The binder, a nanobody, covered a surface of an Actinomycetota transcriptional repressor where a helix lay beside two strands joined by an acidic turn. The helix offered small nonpolar side chains, a tyrosine and an arginine, and the strands offered backbone groups for hydrogen bonding.

Target sequence: MTASGRRPTRQQAAVVAYLGETGDFVSAQELHARMRAAGNSIGLATVYRSLAALATEGALDVLRTDDGEAVYRQCSTDHHHHLVCRTCGRTVEVAGPTVETWAERVAGEHGFRDVRHTVEIVGTCATC

Starting nanobody sequence: EVQLVESGGGLVQAGGSLRLSCVASGIIASDNPMAWYRQPPGNERDWVATIIGEKLEYADSVKGRFTVSRDNAKNTLYLQMNSLEPEDTATYYCWDMKRDIWGQGTLVTVSS

Co-folded model of the target and the binder:
């Protein structure tokens, strides 16, 4: 597993590039199919490993479908914040301009530019 | 929610064999991608083997010595480890790749 904070490999960089083309959440199998259709000979196991490594490093947004499958999206400059039920996986997109202002200020105080963030709030929904 | 529990670890002499098991608490489809990883003491977690459907892949360091298999009726993933070397000492983890969930690991110690 290269998920331990190592610099992204060439294959990991390719995975990120293909994820960035749509901005949608996609499964590893769908991403693999897209990469194969575009002529990349990457194996499915390698796509899974690359996505897991990138997600561990915080480079990807990750959600779980109702069936428990992980789906991935490249972290973007779009402000995507999620409220997620730990019991059933129900996910609600939320807006948080105060969080965005705070994130920008903190990044600026530490000399960071071109920052990205995501906020995921995990709880239990009303029907659970 | 699927949970994974590894077992079968222990102390073994170099040249010996162990069989690790990873039991899932829920039904896992027969084509669900699964893997074994290991974390040697003080080191990062390394890939060992992957099984996707009938396709098997192994890290070069274990090829020919380790065999991954699954028993779908028992929701169990196995790792047969033969010709063990002290360098195989690690905590071994199973990974449900589709759900991105891990077991808590089982310690294997290979003495020289």
């Amino acid at each position: 597993m290269t998920a331990s904070g190592r610099r992204p490999t060439r294959q990991q960089a390719a995975v990120v590039a293909y994820l960035g083309e749509t901005g949608d959440f996609v499964s590893a199998q769908e991403l693999h199919a897209r990469m194969r259709a575009a002529g990349n000979s990457i194996g499915l196991a390698t796509v899974y490993r690359s996505l897991a490594a990138l997600a561990t490093e915080g480079a990807l947004d990750v959600l779980r479908t109702d069936d428990g499958e992980a789906v991935y999206r490249q972290c973007s400059t779009d402000h995507h914040h999620h409220l997620v039920c730990r019991t059933c996986g129900r996910t609600v997109e939320v807006a948080g301009p105060t969080v965005e202002t705070w994130a920008e200020r903190v990044a600026g105080e530490h000399g960071f530019r071109d920052v990205r963030h995501t906020v995921e709030i995990v709880g239990t929904c009303a029907t659970c | 929610e699927v949970q994974l529990v590894e077992s079968g670890g222990g102390l073994v002499q170099a040249g010996g064999s162990l069989r690790l098991s990873c039991v899932a608490s829920g039904i896992i489809a027969s084509d669900n991608p699964m893997a074994w990883y290991r974390q040697p003491p003080g080191n990062e977690r390394d890939w060992v083997a992957t099984i996707i459907g009938e396709k098997l892949e192994y890290a070069d360091s274990v090829k020919g010595r380790f065999t991954v298999s699954r028993d779908n009726a028992k929701n169990t993933l196995y790792l047969q480890m033969n010709s063990l070397e002290p360098e195989d000492t690690a905590t071994y983890y199973c990974w449900d790749m589709k759900r991105d969930i891990w077991g808590q690991g089982t310690l294997v110690t290979v003495s020289s």

Residues were numbered sequentially along each chain, not by an antibody scheme. Every structure and every effect on binding described here came from computation rather than experiment.

In the starting model, the target helix was met by binder Pro33 (CDR1) and Met97 (CDR3) at Tyr48, binder Ile52 (CDR2) at Leu44 and Ala45, and binder Trp95 (CDR3) at Arg49 and Ala52. Target Arg49 also lay against framework Trp47 and formed a salt bridge with CDR2 Glu57. Further along CDR3, Lys98 rested on target Glu69 and paired backbones with target Ala70, while Arg99 and Asp100 made backbone hydrogen bonds to target Arg64. Each design was built on the best design so far, initially this starting sequence.

With P33L+I101L in place, the binder was predicted to fall far short of the starting design. Binder Pro33 had rested against target Tyr48, whereas Ile101 had only grazed target Arg64. The variant could not be placed reliably on the target, so its contacts were unknown and the loss could not be assigned to either leucine.

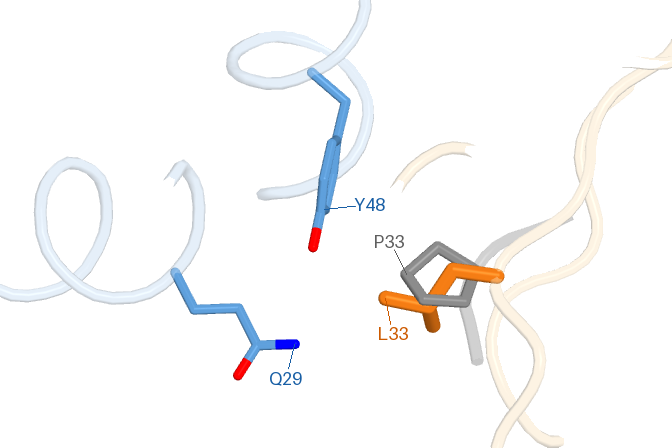
P33L is shown near target Gln29 and Tyr48, with the old side chain in gray, the new one in orange and target residues in blue. In every panel, a dashed line is a polar contact in that particular model; the discussion ignores those that don't recur across predictions.

Versus the starting design, M97Y+K98V was modelled as binding far worse. Flexible side chains that had lain on target Tyr48 and Glu69 gave way to a bulky ring and a short branched group. These shapes may have fitted poorly, although no dependable pose emerged to confirm it.

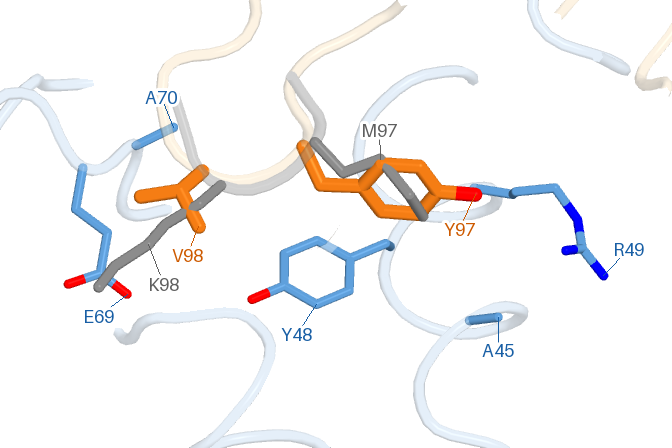
M97Y+K98V is overlaid on the earlier pose beside target Tyr48, Glu69 and Ala70.

Between the starting design and the M97L+R99I variant, the better predicted binder was the starting design, by a wide margin. Binder Met97 had contacted target Tyr48, and Arg99 had touched target Gly68 besides bonding to Arg64. Both replacements were branched and nonpolar, but their placement was too uncertain to explain the result.

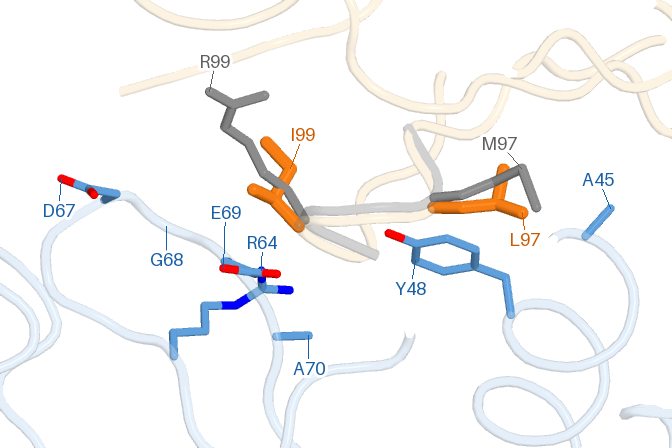
M97L+R99I is overlaid on the earlier pose near target Tyr48, Arg64 and Gly68.

When I52V+D100W was introduced into the starting design, predicted binding declined. Valine shortened the side chain that had covered target Leu44 and Ala45, and tryptophan put a large ring where aspartate had made a backbone hydrogen bond to target Arg64. The complex was poorly defined, and the two effects could not be separated.

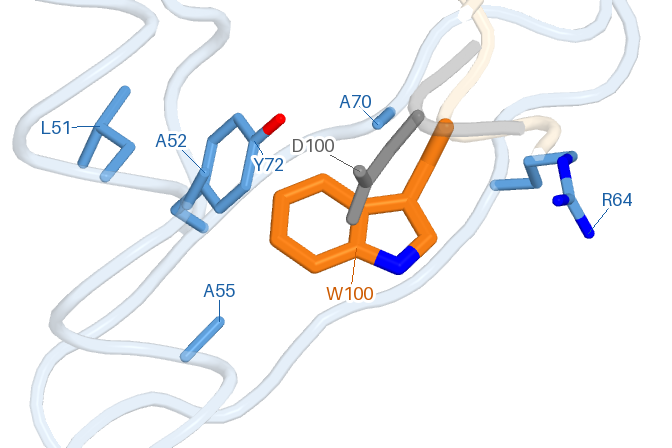
D100W is shown with target Ala55, Arg64 and Tyr72.

For P33M+R99Q, the computed verdict was much weaker binding than that of the starting design. Methionine replaced the compact ring against target Tyr48, and glutamine removed a positive charge beside target Gly68. No reliable binding mode was found; loss of proline's rigidity was one possible contributor.

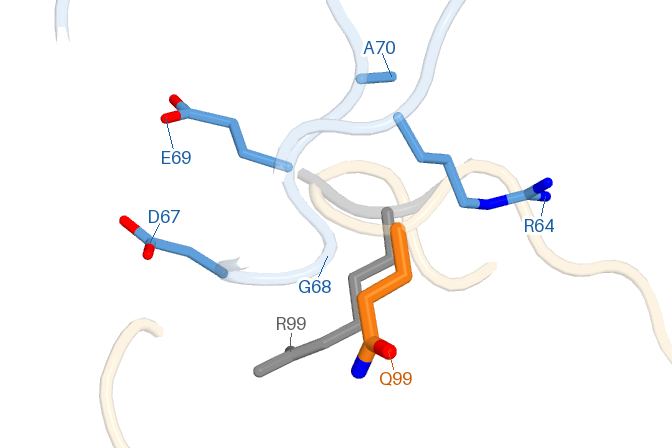
R99Q is shown with target Arg64, Asp67, Gly68 and Glu69.

The binder with P33K+K98Y was expected to bind far less avidly than the starting design. It placed a long charged side chain at the contact with target Tyr48 and removed one from beside target Glu69. As with leucine and methionine at binder position 33, no pose was well supported, suggesting limited room there, though each had come with a second substitution.

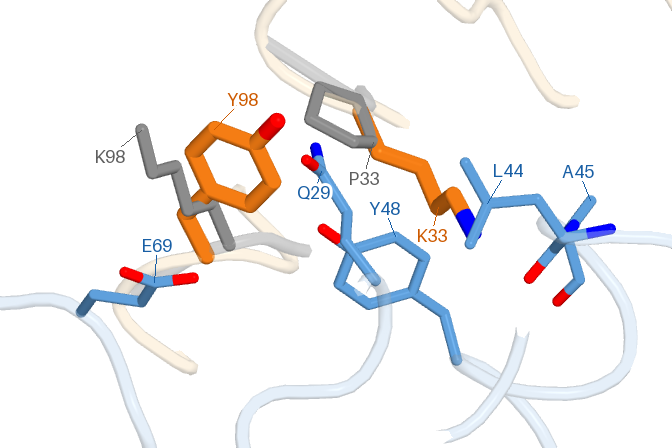
P33K+K98Y is overlaid on the earlier pose near target Tyr48 and Glu69.

With K98R+D100H in place, the binder was predicted to outbind the starting design by a large margin, and it became the best design so far. Binder Arg98 kept the contact with target Glu69 and the backbone pairing with Ala70, and added salt bridges to target Asp67 and Glu69. Its broad guanidinium group probably suited the acidic turn better than lysine's single amine. Binder His100 retained the backbone bond to target Arg64, while its polar ring both leaned on and hydrogen-bonded to target Tyr72. Elsewhere, binder Trp95 exchanged target Arg49 for Tyr48, and binder Arg99 lost touch with target Gly68. Either substitution, or both, could have supplied the gain.

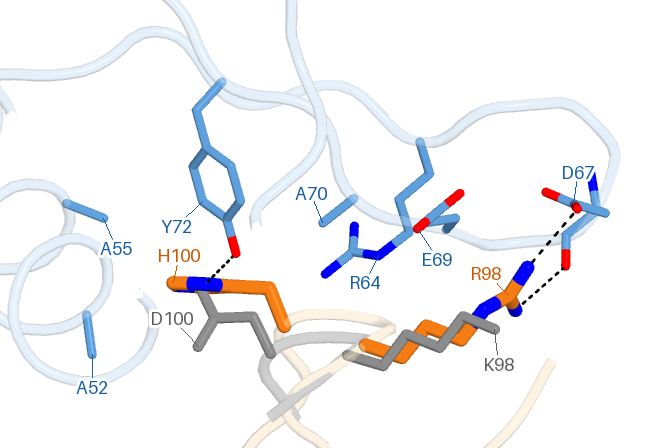
K98R+D100H is shown with target Arg64, Asp67, Glu69 and Tyr72.

Versus the best design so far, now carrying K98R+D100H, T50K+R99K was computed to bind far worse. Binder Thr50 had only skimmed target Ala45 and Arg49, and Arg99 had made a backbone bond to target Arg64. A lysine at position 50 might have crowded the helix or repelled target Arg49, but the variant had no trustworthy pose in which to check.

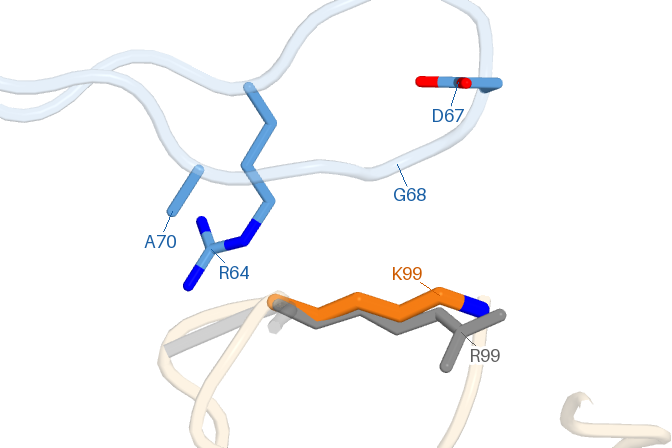
R99K is overlaid on the earlier pose near target Arg64, Asp67 and Gly68.

Of the best design so far and its P33A+R98L variant, the former was the better predicted binder. Binder Ala33 still reached target Tyr48, now joined there by binder Ile52. Leu98 preserved the packing on target Glu69 and the backbone pairing with Ala70 but could form neither salt bridge, a plausible source of the decline.

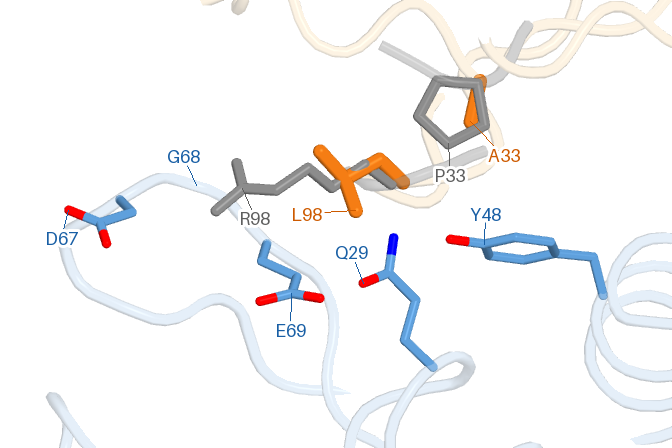
P33A+R98L is shown with target Tyr48, Asp67 and Glu69.

When R98Q+R99F was introduced into the best design so far, modelled binding fell sharply. Binder Gln98 kept only the backbone pairing with target Ala70. Phe99 held the bond to target Arg64 and spread over Gly68 and Glu69, and binder Ile52 gained target Tyr48. The added nonpolar contact apparently did not make up for the lost charge pairing.

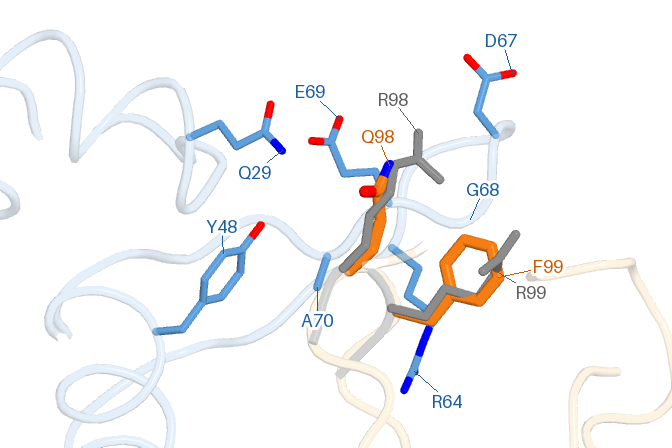
R98Q+R99F is shown with target Arg64, Asp67, Gly68 and Glu69.

The binder with R98Q+H100F was expected to bind much less avidly than the best design so far. Gln98 again retained only its backbone bond to target Ala70. Phe100 lay against target Ala55, Val62 and Tyr72 and kept the backbone bond to Arg64, but its ring could not hydrogen-bond to Tyr72. Polar interactions were thus lost at both positions.

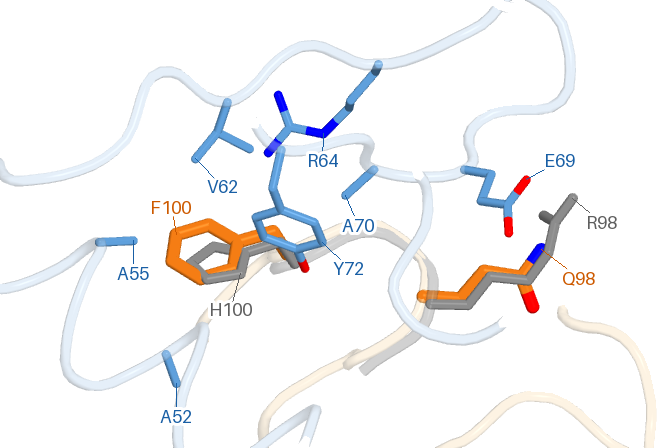
R98Q+H100F is shown with target Ala55, Val62, Glu69 and Tyr72.

For I52S+R99K, the computed verdict was a large loss relative to the best design so far. Small, polar serine replaced the isoleucine covering target Leu44 and Ala45, which probably weakened that hydrophobic contact. The pose was unresolved, however, and lysine at the position bonded to target Arg64 may also have contributed.

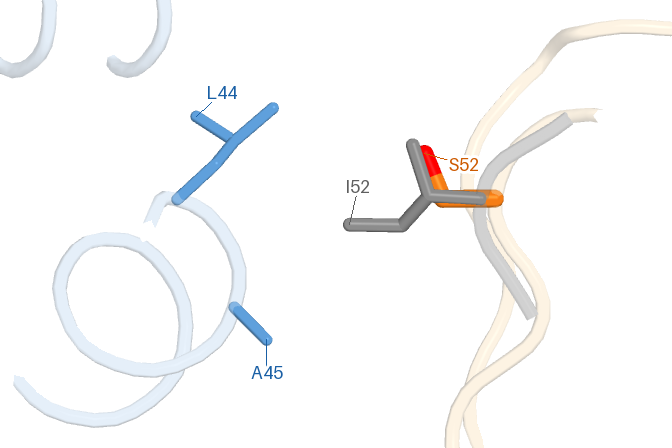
I52S is overlaid on the earlier pose beside target Leu44 and Ala45.

With P33A+R98K in place, the binder was predicted to underperform the best design so far by a wide margin. Binder Ala33 and Ile52 both touched target Tyr48. Lys98 maintained the contacts with target Glu69 and Ala70 but made neither salt bridge, suggesting that positive charge alone did not replace arginine's reach and geometry. The contacts did not explain why the drop exceeded that for P33A+R98L.

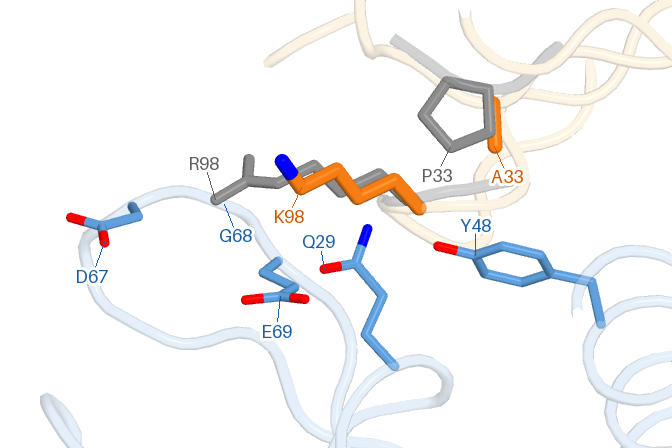
P33A+R98K is shown with target Tyr48, Asp67 and Glu69.

Versus the best design so far, D31T+R98K was modelled as binding worse. Binder position 31 made no persistent contact as either aspartate or threonine, while Lys98 again lacked the salt bridges to target Asp67 and Glu69. This pointed more directly to the value of Arg98, although an indirect effect of Thr31 remained possible.

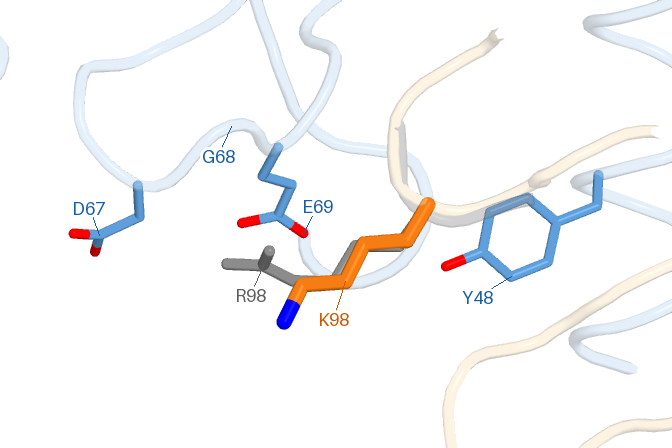
R98K is shown with target Asp67, Gly68 and Glu69.

Between the best design so far and its R98E+H100Y variant, the former was by far the better predicted binder. Binder Glu98 kept the pairing with target Ala70 and hydrogen-bonded to Tyr48, but replaced the salt bridges with a negative charge close to target Glu69, where repulsion was likely. Tyr100, like phenylalanine, contacted target Ala55, Val62 and Tyr72 and bonded to Arg64, yet lacked histidine's hydrogen bond to Tyr72.

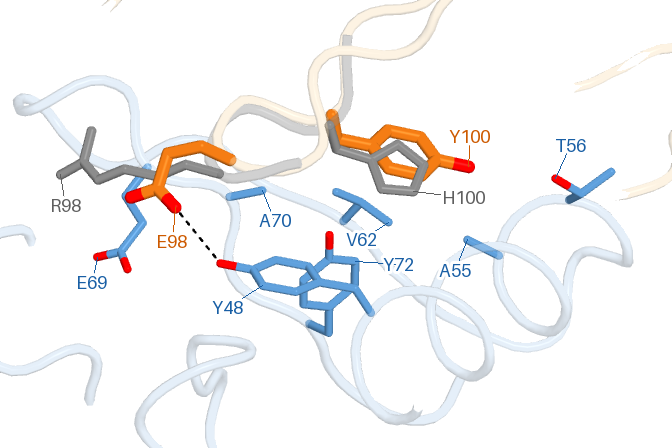
R98E+H100Y is shown with target Tyr48, Val62, Glu69 and Tyr72.

When I28G+R99M was introduced into the best design so far, predicted binding improved, and both substitutions were carried forward. Binder Met99 kept the backbone bond to target Arg64 and restored contact with Gly68, where a flexible, unbranched side chain could plausibly lie close to the turn. Position 28 in CDR1 had no lasting contact before or after, but glycine could have altered the loop, so methionine could not take sole credit.

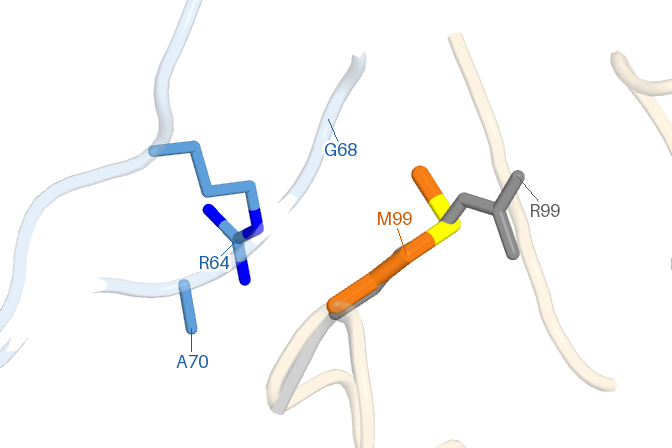
R99M is shown with target Arg64, Gly68 and Ala70.

The binder with E57Y+R98N was expected to bind far less avidly than the updated best design so far. In that parent, binder Glu57 formed a salt bridge with target Arg49, and binder Arg98 formed one with target Asp67 while resting on Glu69. Neutral replacements removed both charge pairs, which may explain why no convincing pose remained.

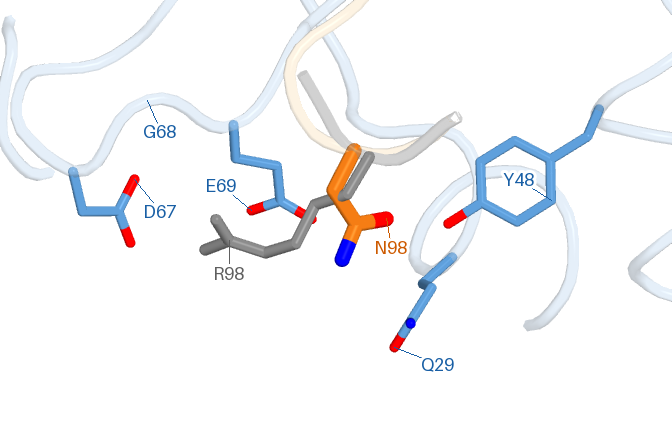
R98N is overlaid on the earlier pose near target Asp67, Gly68 and Glu69.

For I52S+R98L, the computed verdict was much poorer binding than that of the best design so far. Binder Ile52 had covered target Leu44, Ala45 and Tyr48, and Arg98 had paired with target Asp67. The variant could not be positioned with confidence, perhaps because its hold on the helix and on the turn was weakened at once.

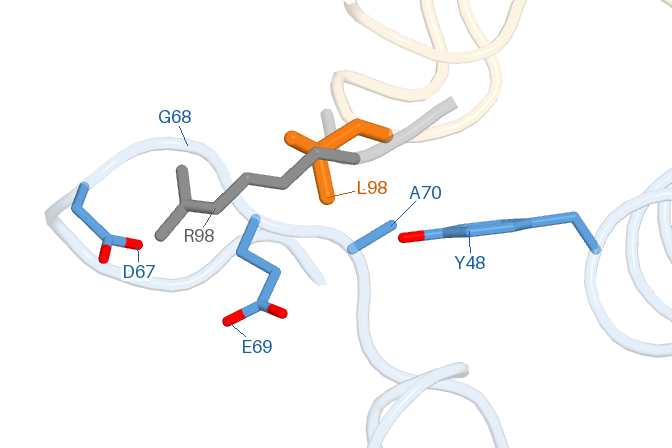
R98L is shown with target Asp67, Glu69 and Ala70.

With G53D+W95F in place, the binder was predicted to outbind the best design so far, and both substitutions were kept. Binder Trp95 had touched target Tyr48 and Ala52, whereas the smaller Phe95 touched only Ala52. Position 53 in CDR2 made no consistent contact in either form. The contacts at these positions did not explain the gain.

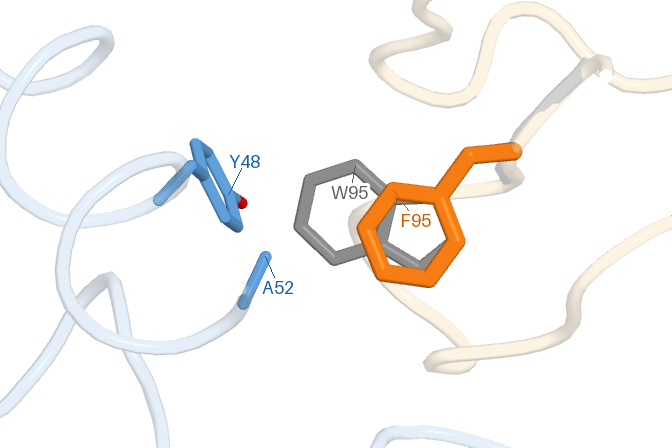
W95F is shown with target Tyr48 and Ala52.

The best design overall carried I28G+G53D+W95F+K98R+R99M+D100H and was predicted to bind far better than the start, with a confidently modelled interface.

Final nanobody sequence: EVQLVESGGGLVQAGGSLRLSCVASGIGASDNPMAWYRQPPGNERDWVATIIDEKLEYADSVKGRFTVSRDNAKNTLYLQMNSLEPEDTATYYCFDMRMHIWGQGTLVTVSS

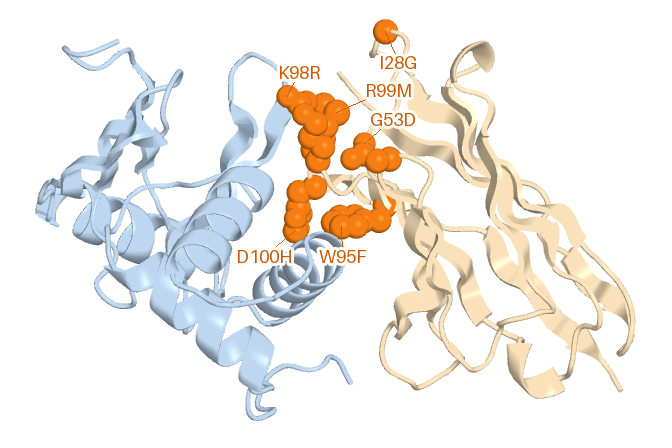
The whole final complex is shown with the target in pale blue, the binder in pale orange and the side chains that differ from the start as orange spheres.

Taken together, the predictions favored a CDR3 that made backbone hydrogen bonds to target Arg64 and Ala70 and matched the surrounding chemistry with its side chains. The clearest preference was for arginine at binder position 98, which in the final model engaged both the carboxylate and the backbone of target Asp67 and lay on Glu69. Next to it, the favored residues were a flexible methionine at 99 over target Gly68 and a histidine at 100 that contacted target Val62 and Tyr72 and hydrogen-bonded to the latter. Binder Ile101 rested on target Arg64, and framework Glu44 paired with target Arg6.

On the helix, the predictions favored nonpolar cover: binder Pro33 and Met97 on target Tyr48, binder Ile52 across target Leu44, Ala45 and Tyr48, and binder Phe95 on target Ala52, with binder Trp47 and the acidic Glu57 holding target Arg49. They disfavored designs that replaced Arg98, even with lysine, or that placed a long side chain at binder position 33 or serine at 52. Larger rings at 99 or 100 did not compensate for losing Arg98. Because all substitutions were made in pairs, these single-position preferences remained inferences.